Antibody Fv design against a VRR-NUC domain-containing protein from Actinomycetes

Target sequence: MTEEQFRRHVRKIAALRGWTLAYHTHNSQRSDAGWPDEVYGHPKTRRTIFAEFKSNTGRLRPEQRDWLRHLAACGFETALWRPKDLDLIVTVLAPNGPRAQLPEHF

Starting design, with VH and VL each numbered sequentially: VH: QVQLVQSGAEVKKPGSSVKVSCKASGYTSDDLVLHWVRQAPGQGLEWIGWILLEISVSEYNEKFKGKATITADESTNTAYMELSSLRSEDTAVYYCARDEYDVAFAYWGQGTLVTVSS VL: DIQMTQSPSTLSASVGDRVTITCRSSQSLLFSKNKNFLEWYQQKPGKAPKLLIYKASNLHSGVPARFSGSGSGTEFTLTISSLQPDDFATYYCFQSLYVPFTFGQGTKVEVK

Backbone model:
Amino acid sequence: MTEEQFRRHVRKIAALRGWTLAYHTHNSQRSDAGWPDEVYGHPKTRRTIFAEFKSNTGRLRPEQRDWLRHLAACGFETALWRPKDLDLIVTVLAPNGPRAQLPEHF
Amino acid sequence: QVQLVQSGAEVKKPGSSVKVSCKASGYTSDDLVLHWVRQAPGQGLEWIGWILLEISVSEYNEKFKGKATITADESTNTAYMELSSLRSEDTAVYYCARDEYDVAFAYWGQGTLVTVSS
Amino acid sequence: DIQMTQSPSTLSASVGDRVTITCRSSQSLLFSKNKNFLEWYQQKPGKAPKLLIYKASNLHSGVPARFSGSGSGTEFTLTISSLQPDDFATYYCFQSLYVPFTFGQGTKVEVK
């Protein structure tokens, strides 16, 4: 599964479960390098998830890691999602699902 | 052109089960989502659930959990809905519909009448 | 669950009339400034529903321009500017924002 196919599936599941998709802006003069690919909001449950998408073999850039760490430190749900994590992602995106978390040792 | 073709009408006895199929043709997208919707005679429309066929991820209206089981065969672009422990109030036309524009049903199957009678 | 309430339940009209159907949701369907998760469907006896309007105000391809949708948040309107013989049918609004997705109870538009 390509990173793009994976992102499309997760977006579809999120939308169907009431998560609104934040606009994914191609980096312009208003976005820092490494900003997460997607922001999901669920107004009914008051949850916000910042997610970076990678293929199973894709490398996380240092800037992306820094953004994810910082957002997690601010108390936001943050995630690095790969196709191998699909079952967990489906569980997290359930309305009463567990919080998204970065991997241990992130 | 997308078409959704459903299996034929069924007459069933109370307590039995039925499996309705919905095949999507003319569609090659890997994010195909099919929804099930029912309409009891003379009544309005009720949404039952959806399935994302490629990865078999589904969501149900809580009202139909335990009654309906939605499955898929991605290789044939076919969704199935099994209704268990049929009762007379399960008598309805069951439609499948294709998700488009973030849950707008631009394409519908022809409907499958399931009649439950003793 | 989001309740969808249509008004009126039945409407008698003549060809050429301007027809207005109202749909109210128990919770806001507004996702963003211009995006409300509300659809309108037409259904004739013995046939599957047909999509007319998606996201409150967008006319689906092939639907005649006499149909229009408006509203935001919790109150929405389907308008037929000049009713045609083909428009006698039952109309449903549908919220597509939160599971379970729900239909209004329907509005039957019939010959006066």

All structures and binding outcomes here are predictions, with no experimental measurements behind them.

Step 1. VH I55S and D102G were combined with VL Y98A and F101I, and the predicted change in binding was a large decrease. VH I55 had packed against target H9 and L86, and VH D102 had grazed target A15. VL Y98 had rested on target G18 and K44, and VL F101 on target L16. Every replacement was smaller, so lost packing was a plausible cause, but the variant could not be placed reliably and no single substitution could be blamed.

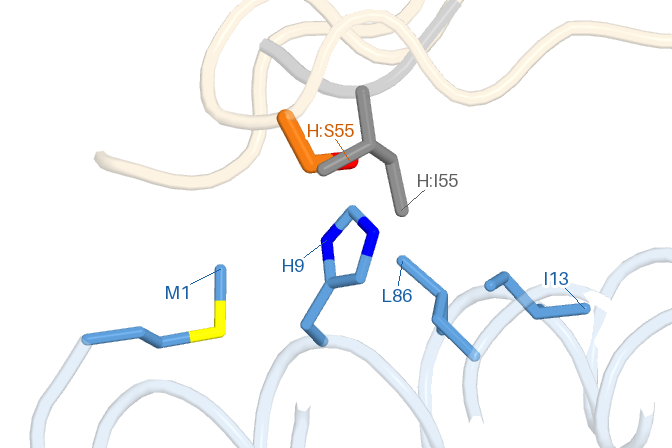
VH I55S near target H9, I13 and L86, with the old side chain gray, the new one orange and target residues blue. Only one of the repeated predictions is pictured each time, with dashes for its possible hydrogen bonds; the discussion ignores those that don't recur across predictions.

Step 2. VH D31N with D99E was predicted to weaken affinity sharply. VH D31 had only brushed target H9, whereas VH D99, in CDR-H3, had packed against target K12 and formed a salt bridge with it. Glutamate keeps the charge but reaches farther, which may have spoiled that pairing. Without a dependable model of the complex, its effect could not be separated from that of VH D31N.

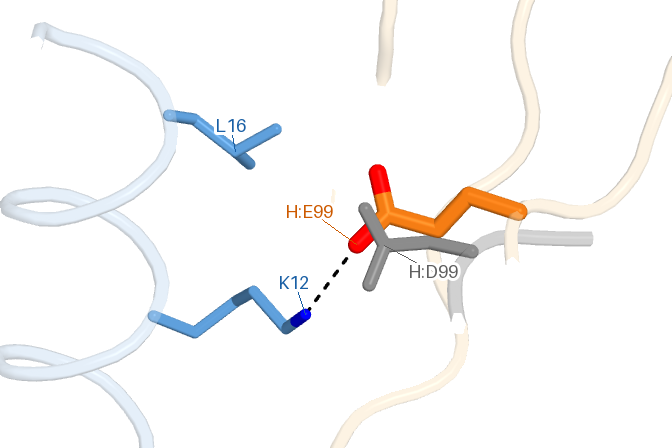
VH D99E beside target K12 and L16.

Step 3. VH D31Y, L52N, V57R and D99Q together were strongly unfavorable for predicted binding. In CDR-H2, VH L52 had covered target H9 and I13, and VH V57 had covered target I13 and V90. The substitutions put polar or charged groups on this largely hydrophobic surface, removed the charge paired with target K12, and added bulk near target H9. Any of these might have explained why no convincing binding mode emerged.

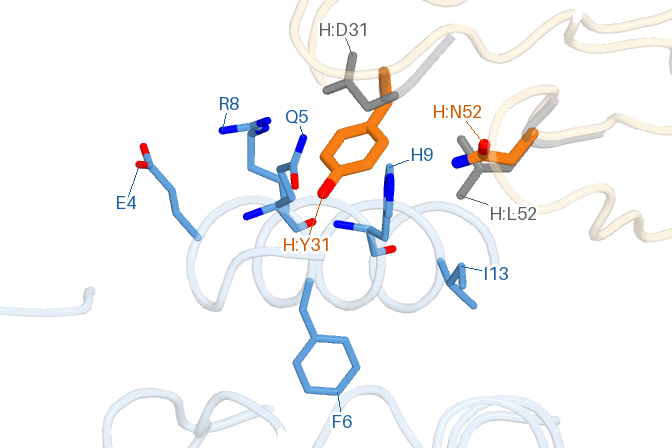
VH D31Y and L52N laid onto the earlier design's pose, near target Q5, R8, H9 and I13.

Step 4. VH D30N and V33I, with VL L97R and Y98L, heavily disfavored binding in the prediction. VH D30 had made a salt bridge to target R8 and a hydrogen bond to target Q5, and asparagine could not supply the charge. VH V33, against target K12 and L16, grew bulkier. In CDR-L3, a charge arrived beside target G18 and the ring on target G18 and K44 was removed. The variant's position was too uncertain to tell these effects apart.

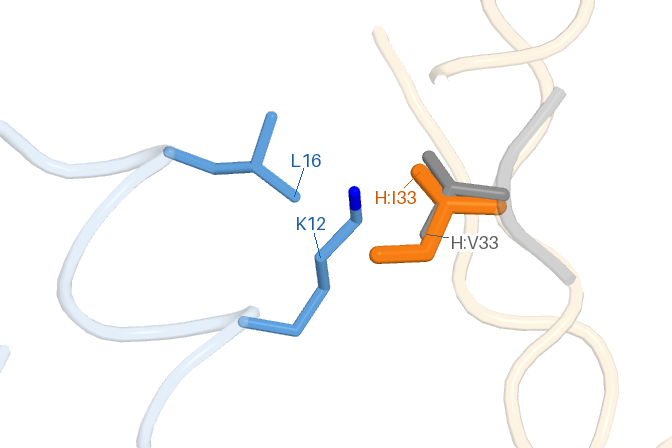
VH V33I laid onto the earlier design's pose, beside target K12 and L16.

Step 5. The variant with VH W50Q and VL V99Y was predicted to perform far worse than the working design, and it found no well-defined placement. VH W50 had laid its broad ring on target I13 and L16, while VL V99 had only just reached target L16. Glutamine probably covered these aliphatic residues poorly, although the larger tyrosine could also have crowded the site.

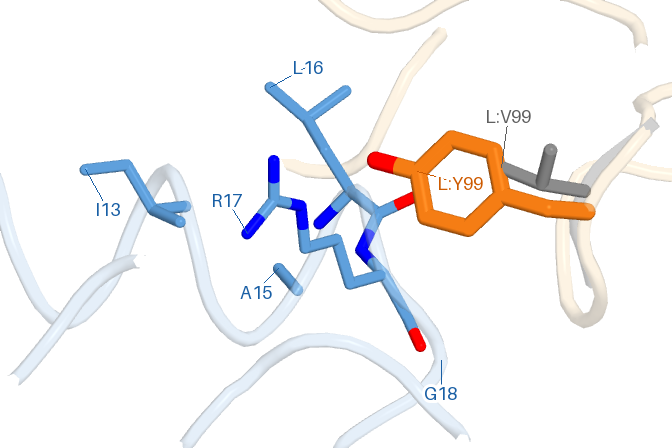
VL V99Y laid onto the earlier design's pose, near target A15, L16, R17 and G18.

Step 6. Modeling suggested that VH L52F with VL F101L loosened binding greatly. VH L52 had sat against target H9 and I13, and VL F101 against target L16. Both positions stayed hydrophobic, so shape may have mattered, although there was no trustworthy complex in which to check. The starting sequence remained the working design.

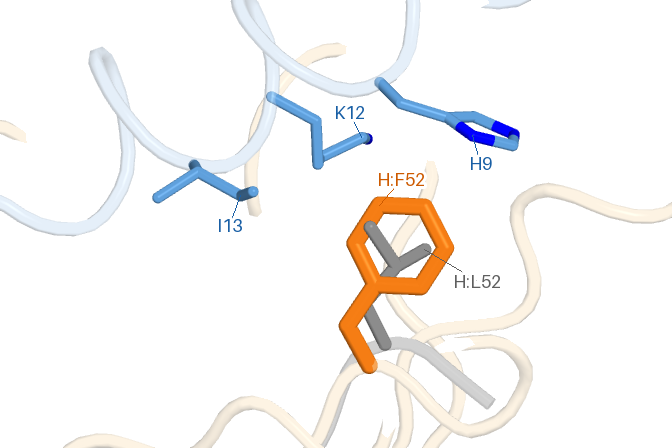
VH L52F beside target H9, K12 and I13.

Step 7. For VH D31T, the predicted change in binding was an increase. The aspartate in CDR-H1 had scarcely reached target H9, whereas threonine hydrogen-bonded to it and packed against target K12. A small side chain with both a hydroxyl and a methyl group appeared to suit this face of the helix. VH D30 lost its hydrogen bond to target Q5 and VH D99 its packing on target K12, but the net effect was favorable and the substitution was kept.

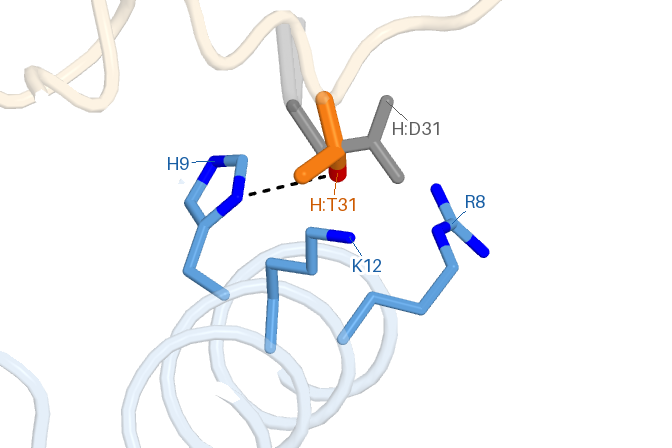
VH D31T beside target R8, H9 and K12.

Step 8. VL F37R with V99A was predicted to improve affinity. In CDR-L1, VL F37 had packed on target T20, and the arginine instead hydrogen-bonded to the backbone of target A15. Carbonyls near the end of a helix are often free to accept such a bond. VL V99A gave up only a marginal contact with target L16. The arginine was the likelier contributor, though it was not tested alone, and both were carried forward.

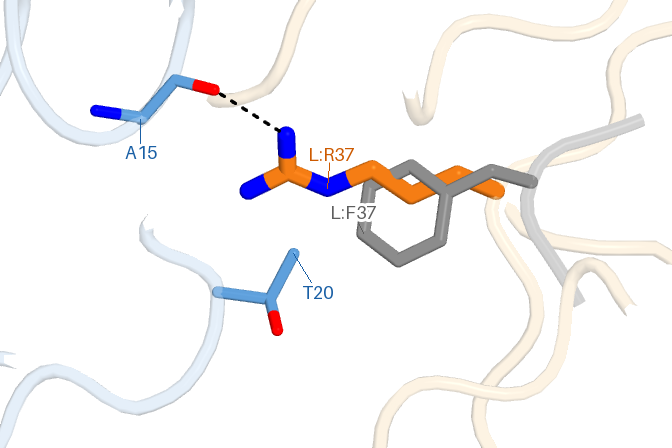
VL F37R near target A15 and T20.

Step 9. VH E59Y was unfavorable for predicted binding and was dropped. In the working design, VH E59 lay at the fringe of target L16 and R17, though it had formed a salt bridge with that arginine at the start. Tyrosine packed on target R17, but the added contact apparently did not make up for removing a complementary charge.

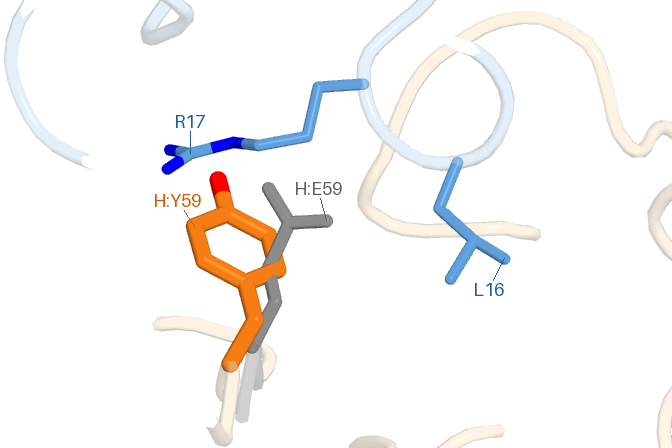
VH E59Y beside target L16 and R17.

Step 10. VH E54S, with VL K33N, S96V and L97I, favored binding in the prediction. The shorter VH S54 kept the hydrogen bond to target H9 without the packing. VL positions 33 and 96 made no lasting target contact before or after, and VL I97 only skimmed target G18. Elsewhere, VH D30 gained a backbone hydrogen bond with target H9, VH T31 packed on target R8, and VL F31 reached target G18. VH T31 lost its hydrogen bond to target H9, and VH W50 and V57 stopped packing on target I13. These mixed changes singled out no cause, and all four substitutions entered the working design.

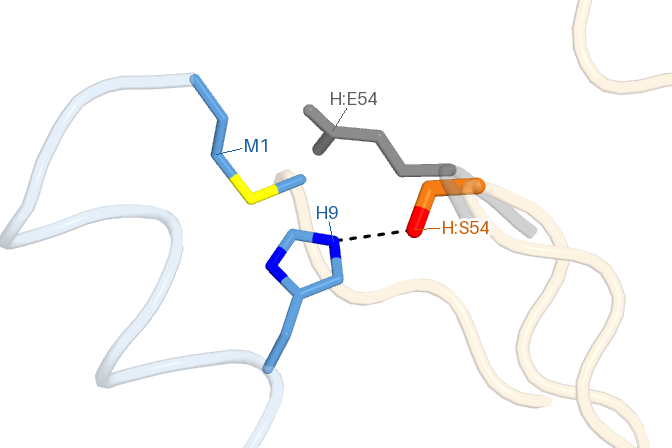
VH E54S near target M1 and H9.

Step 11. The variant with VL F31L and F101T was predicted to perform worse than the working design. VL F31 had spanned target G18, W19 and T20, but leucine reached only T20. VL T101 lost the phenylalanine's light contact with target L16. The salt bridge from VH D102 to target K12 and the bond from VL R37 to target A15 also disappeared, so the cost may have been partly indirect.

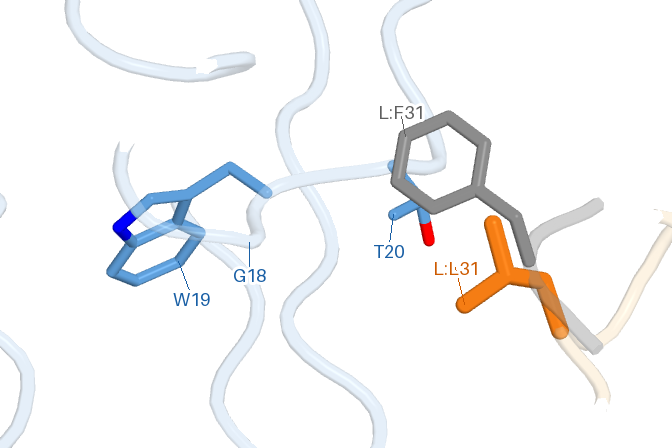
VL F31L beside target G18, W19 and T20.

Step 12. The modeled complex suggested that VL F31A left binding about the same, and it was not adopted. Alanine also contacted only target T20, but VL S32 gained hydrogen bonds to that residue's backbone and VL I97 packed against it. These neighbors seemed to compensate for the missing ring. That made VL F101T the stronger suspect in step 11, although leucine need not behave like alanine.

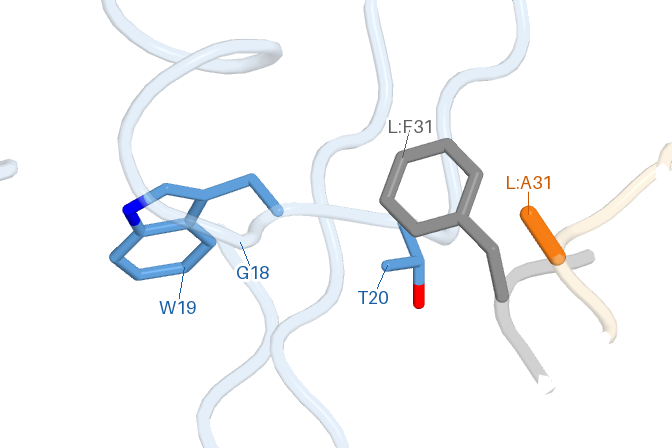
VL F31A beside target G18, W19 and T20.

Step 13. For VH I55S alone, the predicted change in binding was a large decrease. Isoleucine had bridged target H9 and L86, on separate helices, whereas serine merely grazed target D87. VH D102 lost its salt bridge to target K12, VH T31 left target R8, and VL F31 left target G18. New packing on target K12, L16 and L21 did not compensate. The isoleucine appeared to be a hydrophobic anchor, and its loss may also have contributed in step 1.

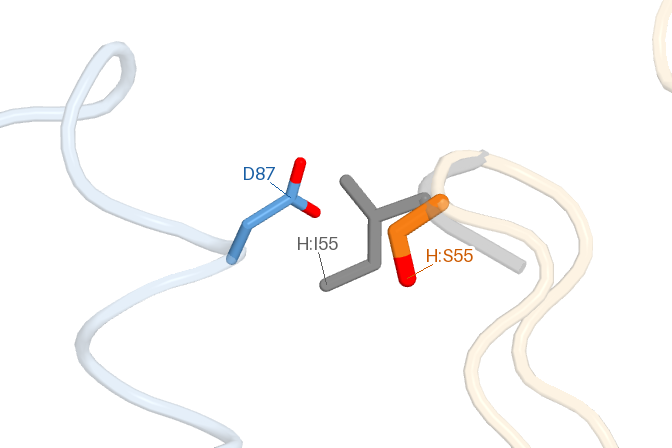
VH I55S near target D87, with the old binder laid onto the new pose.

Step 14. VH W50V, with VL F31L, R37F and I97N, was predicted to weaken affinity severely. The set shrank the side chains on target L16 and on target G18 to T20, removed the hydrogen-bond donor to target A15, and put a polar group beside target G18. No reliable complex resulted, leaving the individual costs unknown.

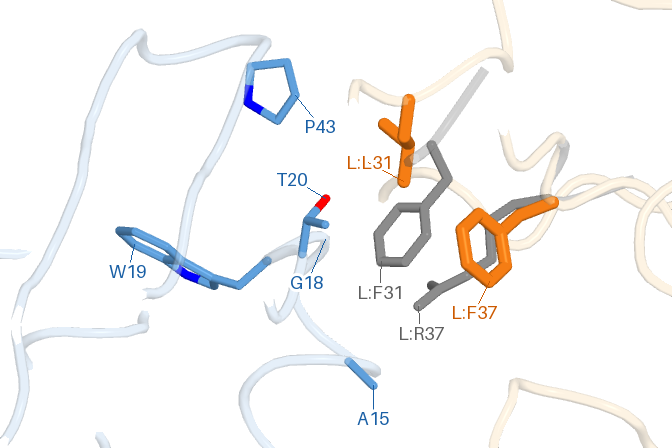
VL F31L and R37F laid onto the earlier design's pose, near target A15, G18, W19 and T20.

Step 15. VL F101Y was roughly neutral for predicted binding and was not kept. The phenylalanine had been at the edge of target L16, and the added hydroxyl hydrogen-bonded to that residue's backbone. The new bond may only have repaid the cost of taking the hydroxyl out of water.

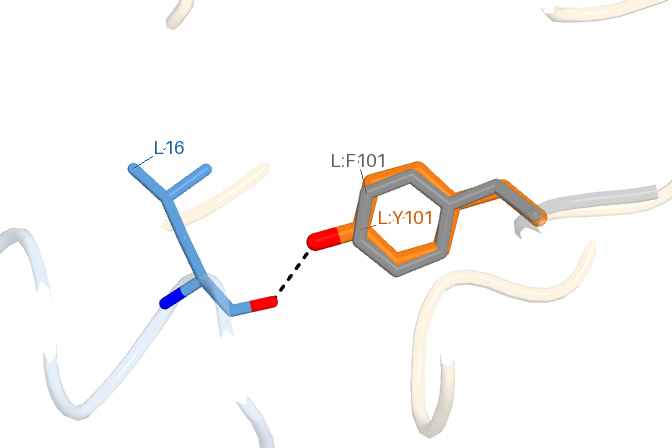
VL F101Y beside target L16.

Step 16. VH D30S disfavored binding in the prediction. Aspartate had formed a salt bridge with target R8 and a backbone hydrogen bond with target H9, while serine only brushed target M1. The binder shifted, gaining packing on target R17, D87 and V90, while VH T31 left target R8 and VH V33 left target K12 and L16. The acid probably helped hold CDR-H1 in register along the helix, and it was retained.

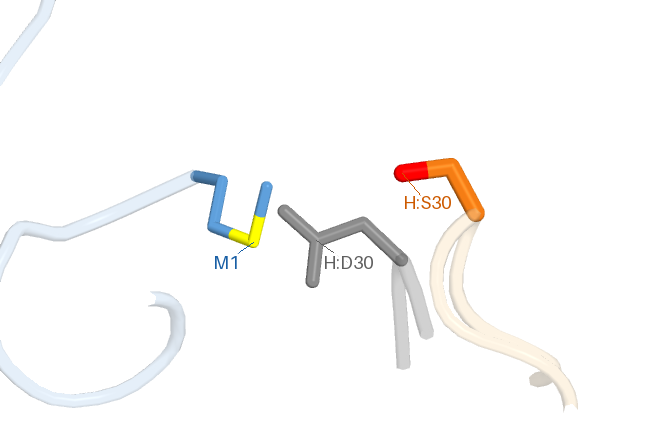
VH D30S near target M1, with the old binder laid onto the new pose.

Step 17. The variant with VH W50D, D99V and D102Y and VL F31Y was predicted to perform far worse than the working design. It removed both aspartates paired with target K12, put a charge where tryptophan had covered target L16, and added a hydroxyl near target G18 to T20. The VH changes looked the most disruptive chemically, but the modeled placement was too doubtful to confirm that.

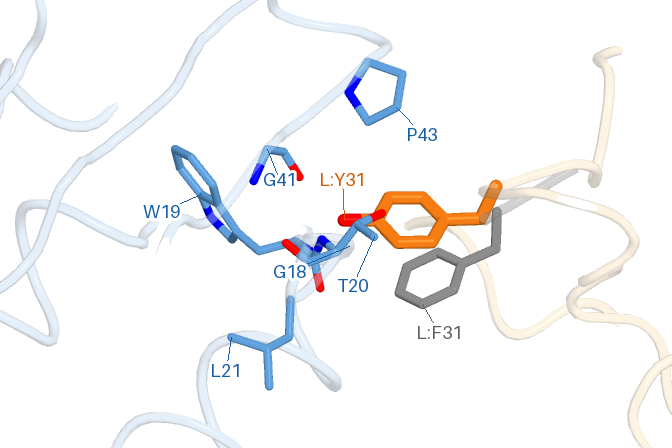
VL F31Y laid onto the earlier design's pose, near target G18, W19, T20 and P43.

Step 18. Modeling suggested that VH L52I did not appreciably change binding, so leucine stayed. It had packed on target I13, and isoleucine reached target K12 and L16 as well. The wider contact brought no clear gain, suggesting that either aliphatic shape filled the space adequately.

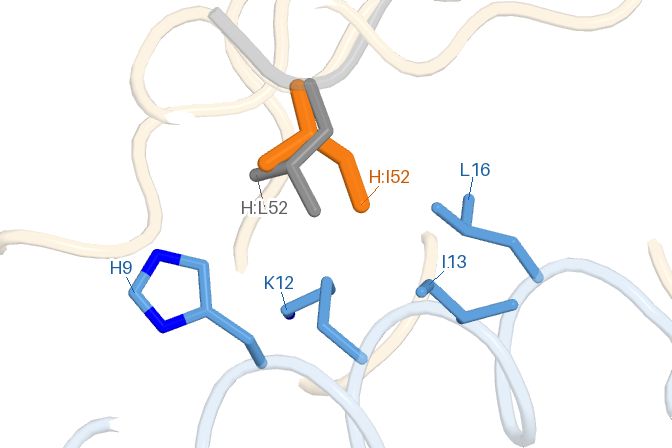
VH L52I beside target H9, K12, I13 and L16.

The best design was the one from step 10, carrying VH D31T and E54S and VL K33N, F37R, S96V, L97I and V99A. It had a confidently modeled interface and was predicted to bind far better than the start.

Final design: VH: QVQLVQSGAEVKKPGSSVKVSCKASGYTSDTLVLHWVRQAPGQGLEWIGWILLSISVSEYNEKFKGKATITADESTNTAYMELSSLRSEDTAVYYCARDEYDVAFAYWGQGTLVTVSS VL: DIQMTQSPSTLSASVGDRVTITCRSSQSLLFSNNKNRLEWYQQKPGKAPKLLIYKASNLHSGVPARFSGSGSGTEFTLTISSLQPDDFATYYCFQVIYAPFTFGQGTKVEVK

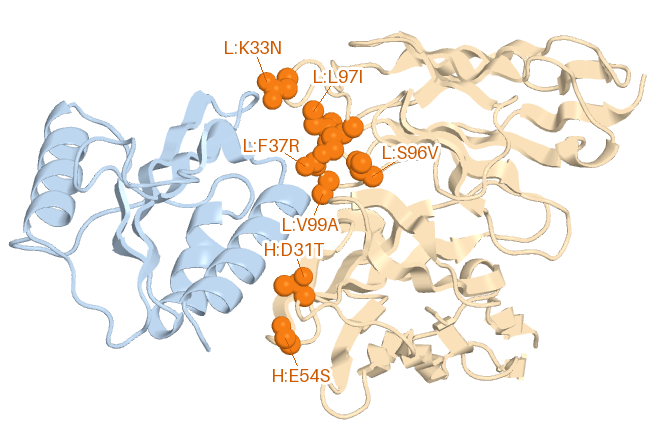
The whole final complex, with the target pale blue, the binder pale orange and side chains that differ from the start as orange spheres.

The predictions favored a binder that matched the basic residues of the target helix with acids: VH D30 for target R8, VH D99 and D102 for target K12, and VH E59 for target R17. Single substitutions supported this at VH 30 and 59, while the CDR-H3 acids were changed only in combinations. Around target H9, small hydroxyl-bearing side chains fitted, with threonine at VH 31 and serine at VH 54.

The hydrophobic surface favored nonpolar partners, most clearly VH I55 between target H9 and L86. Leucine or isoleucine at VH 52 covered target I13, VH V57 met target V90, and VH V33, W50 and V103 surrounded target L16. In the light chain, the favored design offered VL R37 to the backbone of target A15 and VL Y98 to target G18, H42 and K44. VL 31 tolerated alanine, and VL 101 accepted either phenylalanine or tyrosine.

The predictions argued most directly against serine at VH 55 or 30 and tyrosine at VH 59. Replacing VH W50, VH D99 or VL Y98 also looked risky, though only within combined substitutions. Extra contacts alone did not reliably improve predicted binding.